Substitutions in an antibody Fv against a KdsC family phosphatase

The antibody covers a surface of a KdsC family phosphatase from Sulfuricurvum sp. where a short strand lies between helices and loops. The patch mixes aromatic and aliphatic side chains with exposed backbone and charged groups. All structures here are computed, and every effect on binding is a judgment from a predicted interface, not a measurement.

Target sequence, possibly one domain of the protein: MIQLLILDVDGCMSEGQIIYTTEGVELKNFNVKDGFAIKEWIKLGHQAAIITGRDSSIVGHRARELDIPHLFQGVKDKQAIAMQLCAELNIAPDEVAAIGDDLNDYRLLKWVGKAYTPADGSDYVKSFAHVLKRRGGDACVREMIEEIIRENGEEELFLSRWI

Starting Fv: VH: EVQLVESGGGLVQPGGSLRLSCAASGYTFDYYAMNWVRQAPGKGLEWVGWINAYNDKITYAADFKRRFTFSLDTSKSTAYLQMNSLRAEDTAVYYCAKSFTVIYDDQTALSVWGQGTLVTVSS VL: DIQLTQSPSSLSASVGDRVTITCSASQDFDSVFNWYQQKPGKAPKVLIYFDSHLASGVPSRFSGSGSGTDFTLTISSLQPEDFATYYCQQVNRDFSTFGQGTKVEIK

The predicted pose of the binder on its target:
Amino acid sequence: MIQLLILDVDGCMSEGQIIYTTEGVELKNFNVKDGFAIKEWIKLGHQAAIITGRDSSIVGHRARELDIPHLFQGVKDKQAIAMQLCAELNIAPDEVAAIGDDLNDYRLLKWVGKAYTPADGSDYVKSFAHVLKRRGGDACVREMIEEIIRENGEEELFLSRWI
Amino acid sequence: EVQLVESGGGLVQPGGSLRLSCAASGYTFDYYAMNWVRQAPGKGLEWVGWINAYNDKITYAADFKRRFTFSLDTSKSTAYLQMNSLRAEDTAVYYCAKSFTVIYDDQTALSVWGQGTLVTVSS
Amino acid sequence: DIQLTQSPSSLSASVGDRVTITCSASQDFDSVFNWYQQKPGKAPKVLIYFDSHLASGVPSRFSGSGSGTDFTLTISSLQPEDFATYYCQQVNRDFSTFGQGTKVEIK
């Protein structure tokens, strides 16, 4: 039973575009459908973390607004951080699902119990990860979460809050 | 297993100095902040400040900024608290404590604490 | 500066009682709130983090709730091992503050 989601930001929660104004202000465009699913996952009593290679105050703001309690930015070795977090939470690797889109996610995705990649993820990652139908930034994270909720047998509980 | 071990406490006269050490093991030291918290005998917890091994940011609580200095030796996974111009009111157990996560300008909670080291300042 | 006021500062309760401890901040700095338990001669131990998340290994009788400047720790059915001092903590982007503590004693 999956208890922890590990989320990549650029290319998963976002389309992977790097956007600046002429003043150098960074922008990111997140998907509200992902936000809904992440909050419902946490309300089911499960854990969520962001592990990202970039360091952005925008990601900090998004994590806070989604109630994601574990945020790691500027990470060079995502697997090492994931192993440490799992030890602190007393969660085994086979209870972890992760989404990533590129080679910097490869080792993490090989280590977790369930690996996911967006439809536009790297071919190197697609060779072993579950390939989602949706692209990065286009609600692929929600697609993943809803599949995991079904596989955990929690769909009735999840829907009971709404229908 | 994550462990934090404080050392360097002891008896010191007013106006003296001490350096406390916090030796960390069982996690990737460079990705977390280290906090210092003290507790005077019979009193509550007091946040002294933190040093963020991830981005090198240091924040002191206002009362300690001039007399206390944080540093790290990442090759030894060790944090230091240098205390100068010690006063009787600095008598306390000093804890180091590791944060859960590192996010930009935020900390969440102190997931693991050391056992504490007693600093006694008296004439 | 944020001041955190815990209420009550001490209380006496029996095993099985529902216990509620409140923590009020003097200002809203968009802080995250945490709760710690400390037994005599021991280091504090995290119970609740990020307002309402239960730390690993903490019994489900503990819960945290609240928003803005007012937060609550609840013990639904007090057990013998729960007699301790409880601290709230706020963390914002610039600094952290602890409440003064609430001592829970056997009645």

Numbering runs sequentially along each chain. Antibody residues are labelled heavy-chain or light-chain, and all others belong to the target. At the start, the heavy chain lies along the H70–Q73 strand and the helix bearing I81, Q84 and E88. The light chain covers R64 and the D67–P69 loop and reaches Q47, H70 and L89. Each round modifies the template, the highest-ranking design at that point.

Round 1. Light-chain F50H, in CDR-L2, is predicted to bind far more weakly. The phenylalanine rests against R64, D67, I68 and P69, whereas the histidine variant cannot be placed on the target with confidence. A smaller, more polar ring may cover this loop too poorly for the starting design to tolerate, though no reliable structure is available to check. The template stands.

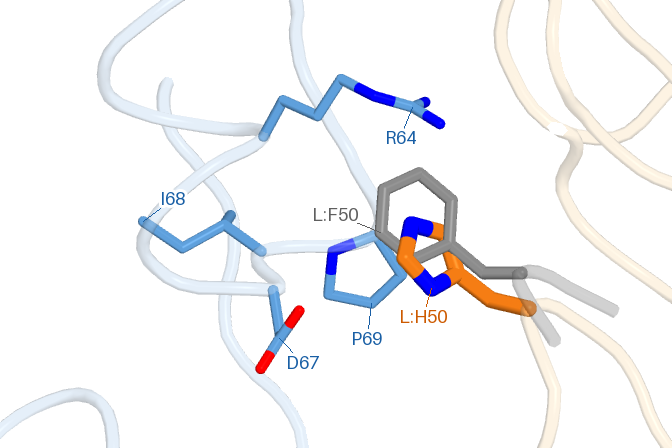
Light-chain F50H beside R64, D67, I68 and P69, with the old side chain gray, the new one orange and target residues blue. Dashes in these pictures mark polar contacts in a single prediction; some don't hold up in repeat predictions, and the text doesn't count them.

Round 2. Heavy-chain T101G + I103V, both in CDR-H3, ranks level with the template and is not adopted. The threonine lies against H70 and F72, while glycine only grazes F72. Valine preserves the isoleucine's contact with L71. The lost threonine packing appears to cost little, at least in this combination.

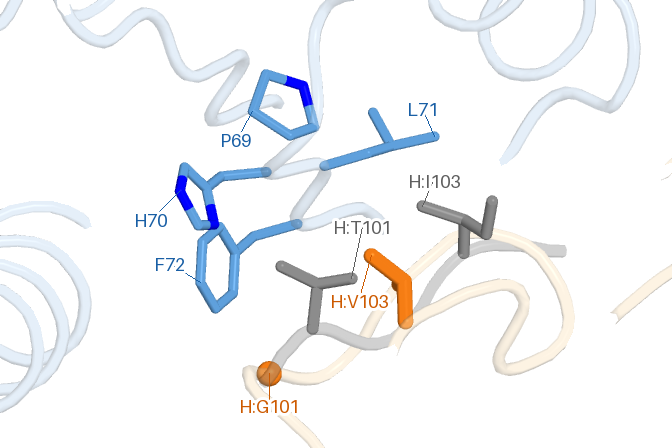
Heavy-chain T101G + I103V along P69, H70, L71 and F72.

Round 3. Light-chain S56N, in CDR-L2, leaves predicted binding about the same. Serine sits against L89 and hydrogen-bonds to its backbone; asparagine merely brushes E88, L89 and N90. That bond probably contributes little, as is common where water can supply an alternative partner. Serine stays.

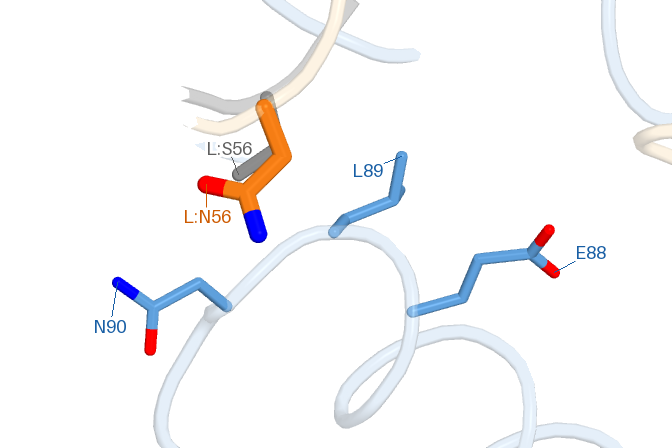
Light-chain S56N near E88, L89 and N90.

Round 4. Heavy-chain V102I + light-chain H53F is predicted to boost binding. In CDR-H3, valine only skims L71 and F72, but the longer isoleucine settles against F72. In CDR-L2, histidine meets P69, while phenylalanine spans I42, Q47 and P69. Both substitutions plausibly bury more nonpolar surface, and this round cannot divide the credit. The pair enters the template.

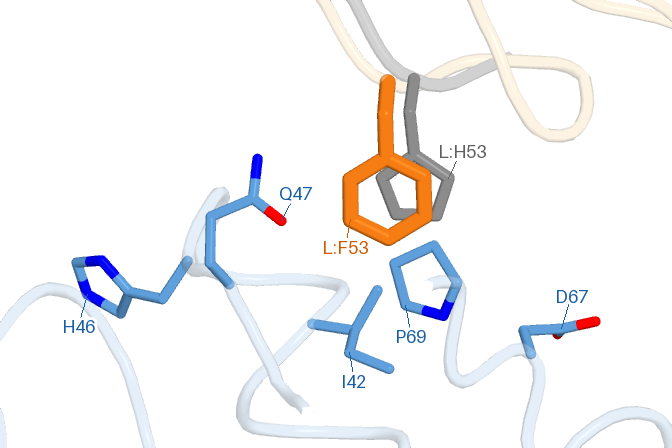
Light-chain H53F among I42, H46, Q47, D67 and P69.

Round 5. Light-chain F53L + L54I comes out far behind in the prediction. Leucine at position 53 retains P69 but loses I42 and Q47, and isoleucine at position 54 gives up a faint contact with Q47. Light-chain Y49 also loses its hydrogen bond to H70. New contacts from heavy-chain Y32 to Q84 and heavy-chain Q107 to R64 do not compensate. Position 53 may need the reach of a ring as well as hydrophobicity, although the neighboring substitution could share the blame. Both are discarded.

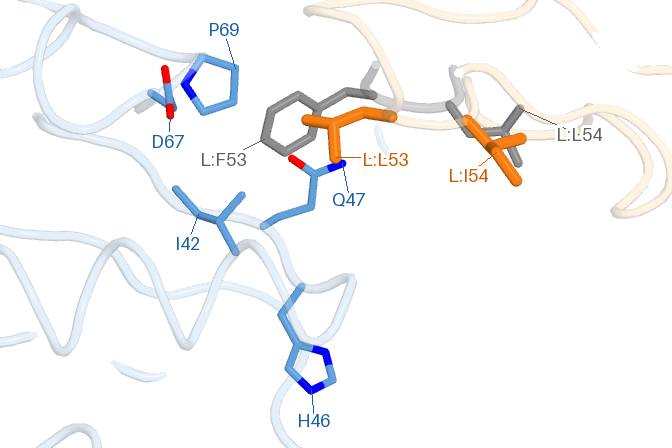
Light-chain F53L + L54I beside I42, H46, Q47, D67 and P69.

Round 6. Heavy-chain T28I + I103L ranks better and becomes the template. In CDR-H1, a threonine that scarcely reaches Q84 gives way to an isoleucine seated against A80, and heavy-chain Y32 gains contact with Q84. At position 103, the isoleucine has by now only glancing contacts with L71 and Q73, and leucine makes no lasting ones. Better nonpolar coverage of the helix is a reasonable explanation, but neither substitution is tested alone.

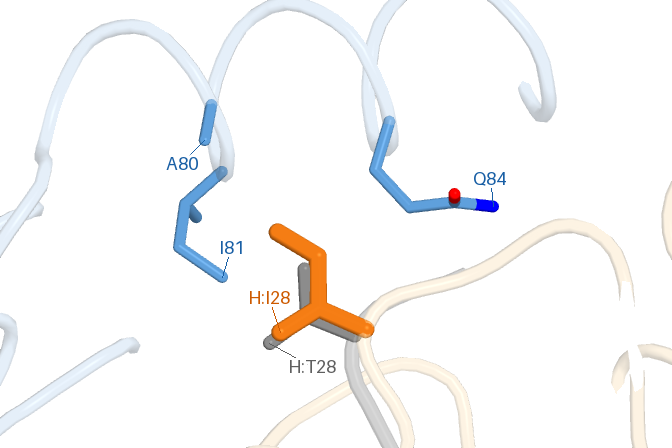
Heavy-chain T28I beside A80, I81 and Q84.

Round 7. With heavy-chain Y27F, in CDR-H1, the ranking holds steady. Removing the hydroxyl loosens the ring's contact with Q84, while heavy-chain Y31 gains a hydrogen bond to the backbone of K76. The changes may offset each other, or both may be minor. The template keeps its tyrosine.

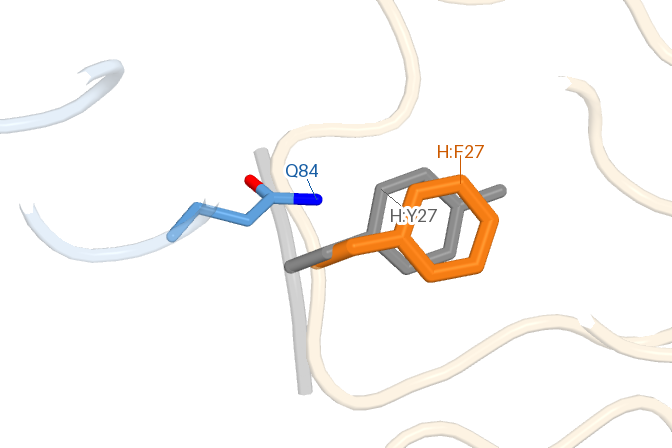
Heavy-chain Y27F next to Q84.

Round 8. Heavy-chain I102V + S111G, both in CDR-H3, is predicted to bind about as well as the template, which is retained. Valine loses the F72 contact and just brushes L71, and glycine drops the serine's marginal contact with E88. Heavy-chain F100 leaves H70, while heavy-chain Y31 again bonds to the K76 backbone. Since valine returns without evident cost, the gain in round 4 may owe more to light-chain F53, though the second substitution clouds this inference.

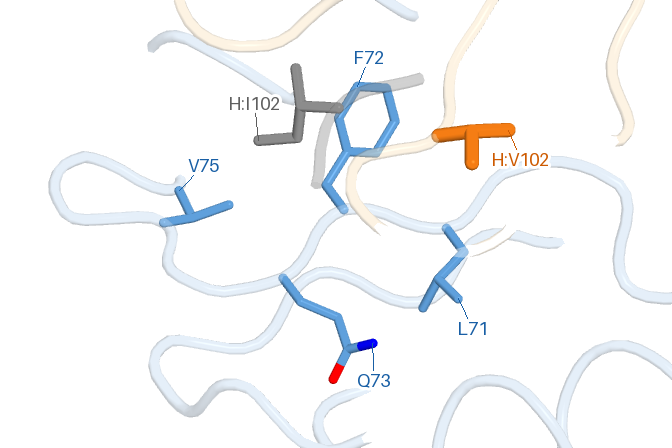
Heavy-chain I102V near L71, F72, Q73 and V75.

Round 9. Light-chain F53S is predicted to diminish binding sharply. Serine hardly reaches P69 and leaves I42 and Q47 behind, and a new contact between light-chain Y49 and P69 does not make up the loss. This single substitution ties the effect to position 53. Of the side chains tried there, only phenylalanine stretches from I42 to P69, which suggests that the patch favors a broad nonpolar ring. Phenylalanine remains.

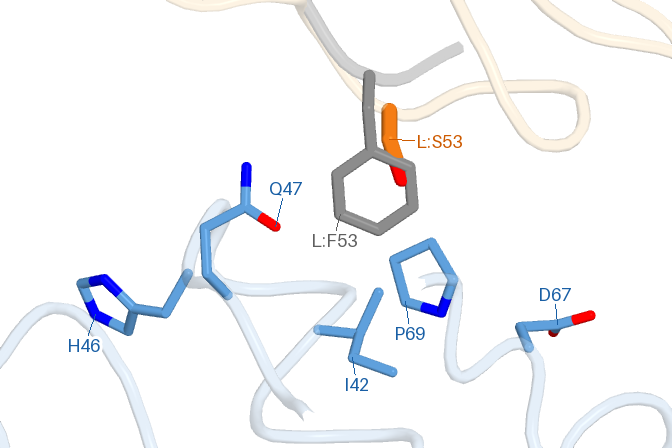
Light-chain F53S facing I42, H46, Q47, D67 and P69.

Round 10. Light-chain S31D + Y49S ranks far worse and is dropped. In the template, the CDR-L1 serine hydrogen-bonds to R64 through its backbone, and the framework tyrosine lies against H70 while hydrogen-bonding to it and Q47. The variant yields no dependable model of the complex. Serine is probably too short to replace the tyrosine's ring and distant hydroxyl, but the aspartate may also disturb its loop.

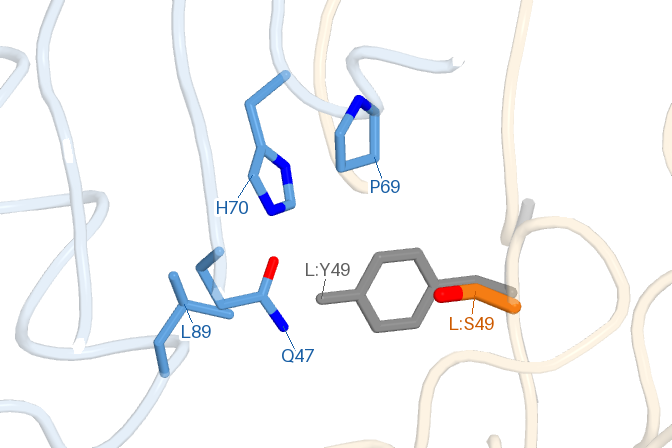
Light-chain Y49S near Q47, P69, H70 and L89.

Round 11. Heavy-chain Y27A + I102P comes out behind in the prediction. Alanine keeps only a trace of the tyrosine's contact with Q84, while proline, like isoleucine, lies against F72. Phenylalanine loosened the Q84 contact without penalty in round 7, so that loss alone is a weak explanation. The ring may support CDR-H1, or proline may constrain the CDR-H3 backbone unfavorably. Neither substitution is kept.

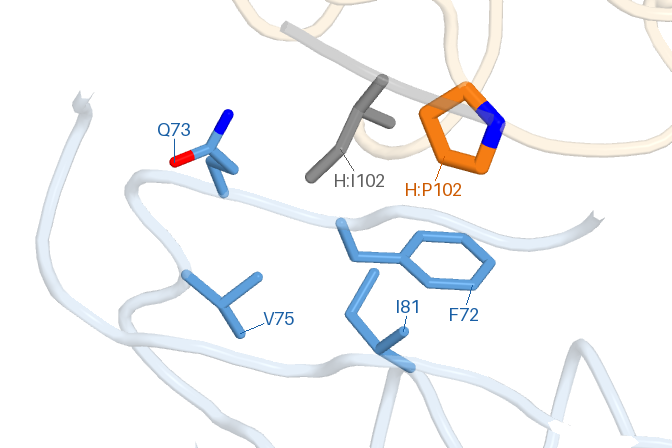
Heavy-chain I102P beside F72, Q73, V75 and I81.

Round 12. Light-chain D30Q + F50V is predicted to bind more weakly, so the template continues. Neutral glutamine in CDR-L1 forfeits the aspartate's salt bridge with R64. Valine keeps P69 but falls short of D67 and I68, and heavy-chain Y104 loses a contact with Q73. The missing charge, the reduced coverage of the loop, or both could be responsible.

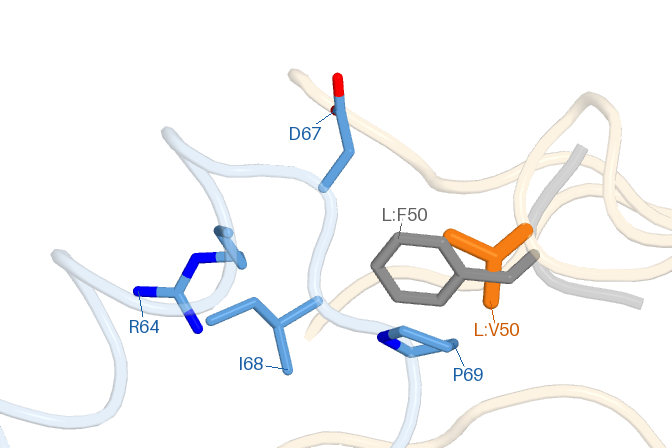
Light-chain F50V against R64, D67, I68 and P69.

Round 13. Heavy-chain L103F + light-chain D30R comes out even in the prediction and is not carried forward. Phenylalanine reaches G60 and L71, where leucine has no persistent partner. Arginine removes the salt bridge and only skirts the like-charged R64. Either the new packing offsets that loss or the bridge is worth little. The latter reading would point to the valine as the main cause in round 12.

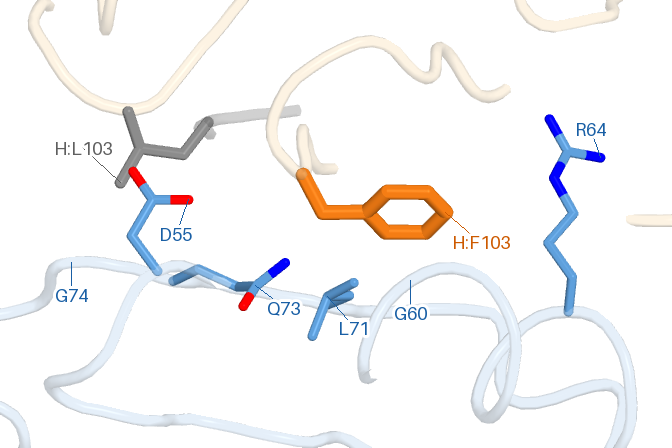
Heavy-chain L103F among D55, G60, R64, L71, Q73 and G74.

Round 14. Heavy-chain I102N is predicted to bind more tightly. Asparagine preserves the contact with F72 and adds a hydrogen bond to the backbone of Q73. Heavy-chain Y31 bonds to the K76 backbone, while heavy-chain Y104 loses contacts with the target's S56 and Q73. The K76 bond appeared in rounds 7 and 8 without a net gain, making the Q73 bond the likelier cause. An amide can pair with exposed strand backbone, which the side chains of valine, isoleucine and proline cannot do. Asparagine joins the template.

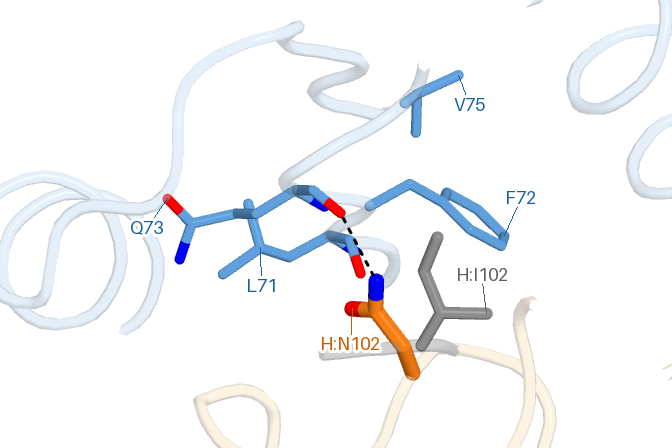
Heavy-chain I102N alongside L71, F72, Q73 and V75.

Round 15. Heavy-chain K98R + F100R, both in CDR-H3, falls far behind in the prediction. Arginine at position 98 maintains the salt bridge with E88, and arginine at position 100 trades H70 for contact with F72 and its own bridge to E88. Heavy-chain Y32 shifts from F72 to a hydrogen bond with E88, and heavy-chain L103 meets D55. Meanwhile, heavy-chain N102 loses its bond to Q73 and light-chain S31 its bond to R64. Crowding long cations around one glutamate seems to disturb the fit across both chains. The template is unchanged.

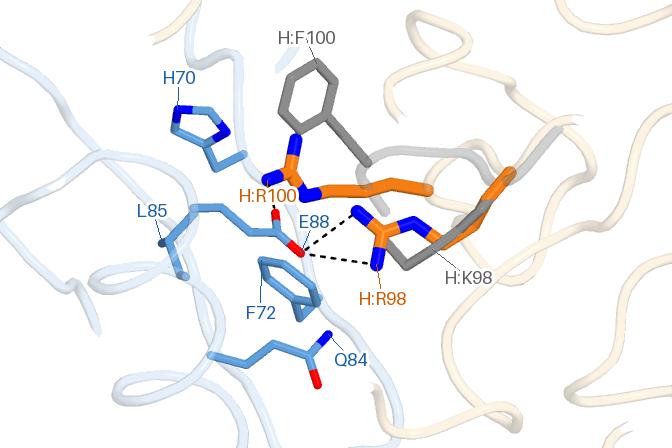
Heavy-chain K98R + F100R near H70, F72, Q84, L85 and E88, with the old binder overlaid on the new pose.

Round 16. Light-chain V32I + F50H ranks about the same as the template and is not adopted. In CDR-L1, isoleucine lies against R64 as valine does. Histidine holds D67 and P69 but loses I68. The substitution so damaging in round 1 is thus tolerated here. The revised interface or the accompanying isoleucine may support it, but the contacts do not settle which.

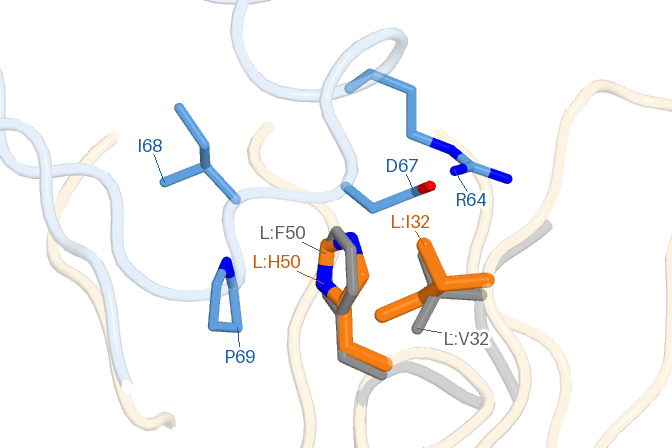
Light-chain V32I + F50H around R64, D67, I68 and P69.

The best design overall is the template from round 14, carrying heavy-chain T28I + V102N + I103L and light-chain H53F. It ranks far better than the starting Fv, and its interface is predicted with confidence.

Final Fv: VH: EVQLVESGGGLVQPGGSLRLSCAASGYIFDYYAMNWVRQAPGKGLEWVGWINAYNDKITYAADFKRRFTFSLDTSKSTAYLQMNSLRAEDTAVYYCAKSFTNLYDDQTALSVWGQGTLVTVSS VL: DIQLTQSPSSLSASVGDRVTITCSASQDFDSVFNWYQQKPGKAPKVLIYFDSFLASGVPSRFSGSGSGTDFTLTISSLQPEDFATYYCQQVNRDFSTFGQGTKVEIK

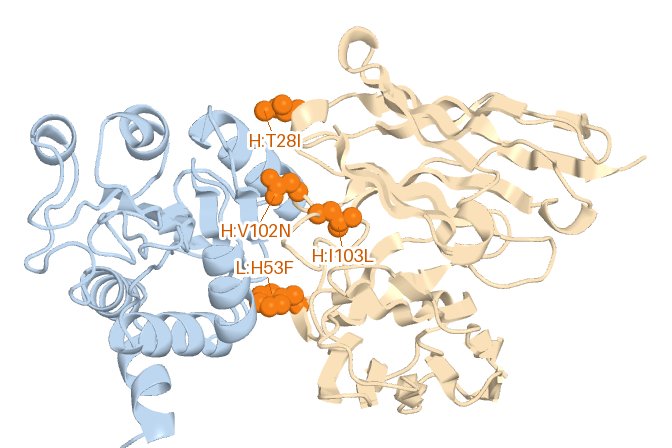
The final complex, with the target pale blue, the binder pale orange and side chains that differ from the start as orange spheres.

Against this target, the predictions most clearly favor a broad nonpolar ring at light-chain position 53, covering I42, Q47 and P69, and a small amide at heavy-chain position 102, lying against F72 and bonding to the Q73 backbone. They also favor a ring at light-chain position 50 over the D67–P69 loop, with phenylalanine more dependable than histidine. Paired substitutions give less direct support for tyrosine at light-chain position 49, beside Q47 and H70, and an aliphatic side chain at heavy-chain position 28, against A80.

Heavy-chain Y31 and Y32 complete the coverage of I81, F72 and Q84, and heavy-chain K98 and light-chain D30 pair with E88 and R64, though none is tested alone. Light-chain position 56 and heavy-chain positions 101 and 103 appear tolerant. The predictions weigh against shrinking the light-chain aromatics, combining alanine at heavy-chain position 27 with proline at 102, and crowding arginines around E88.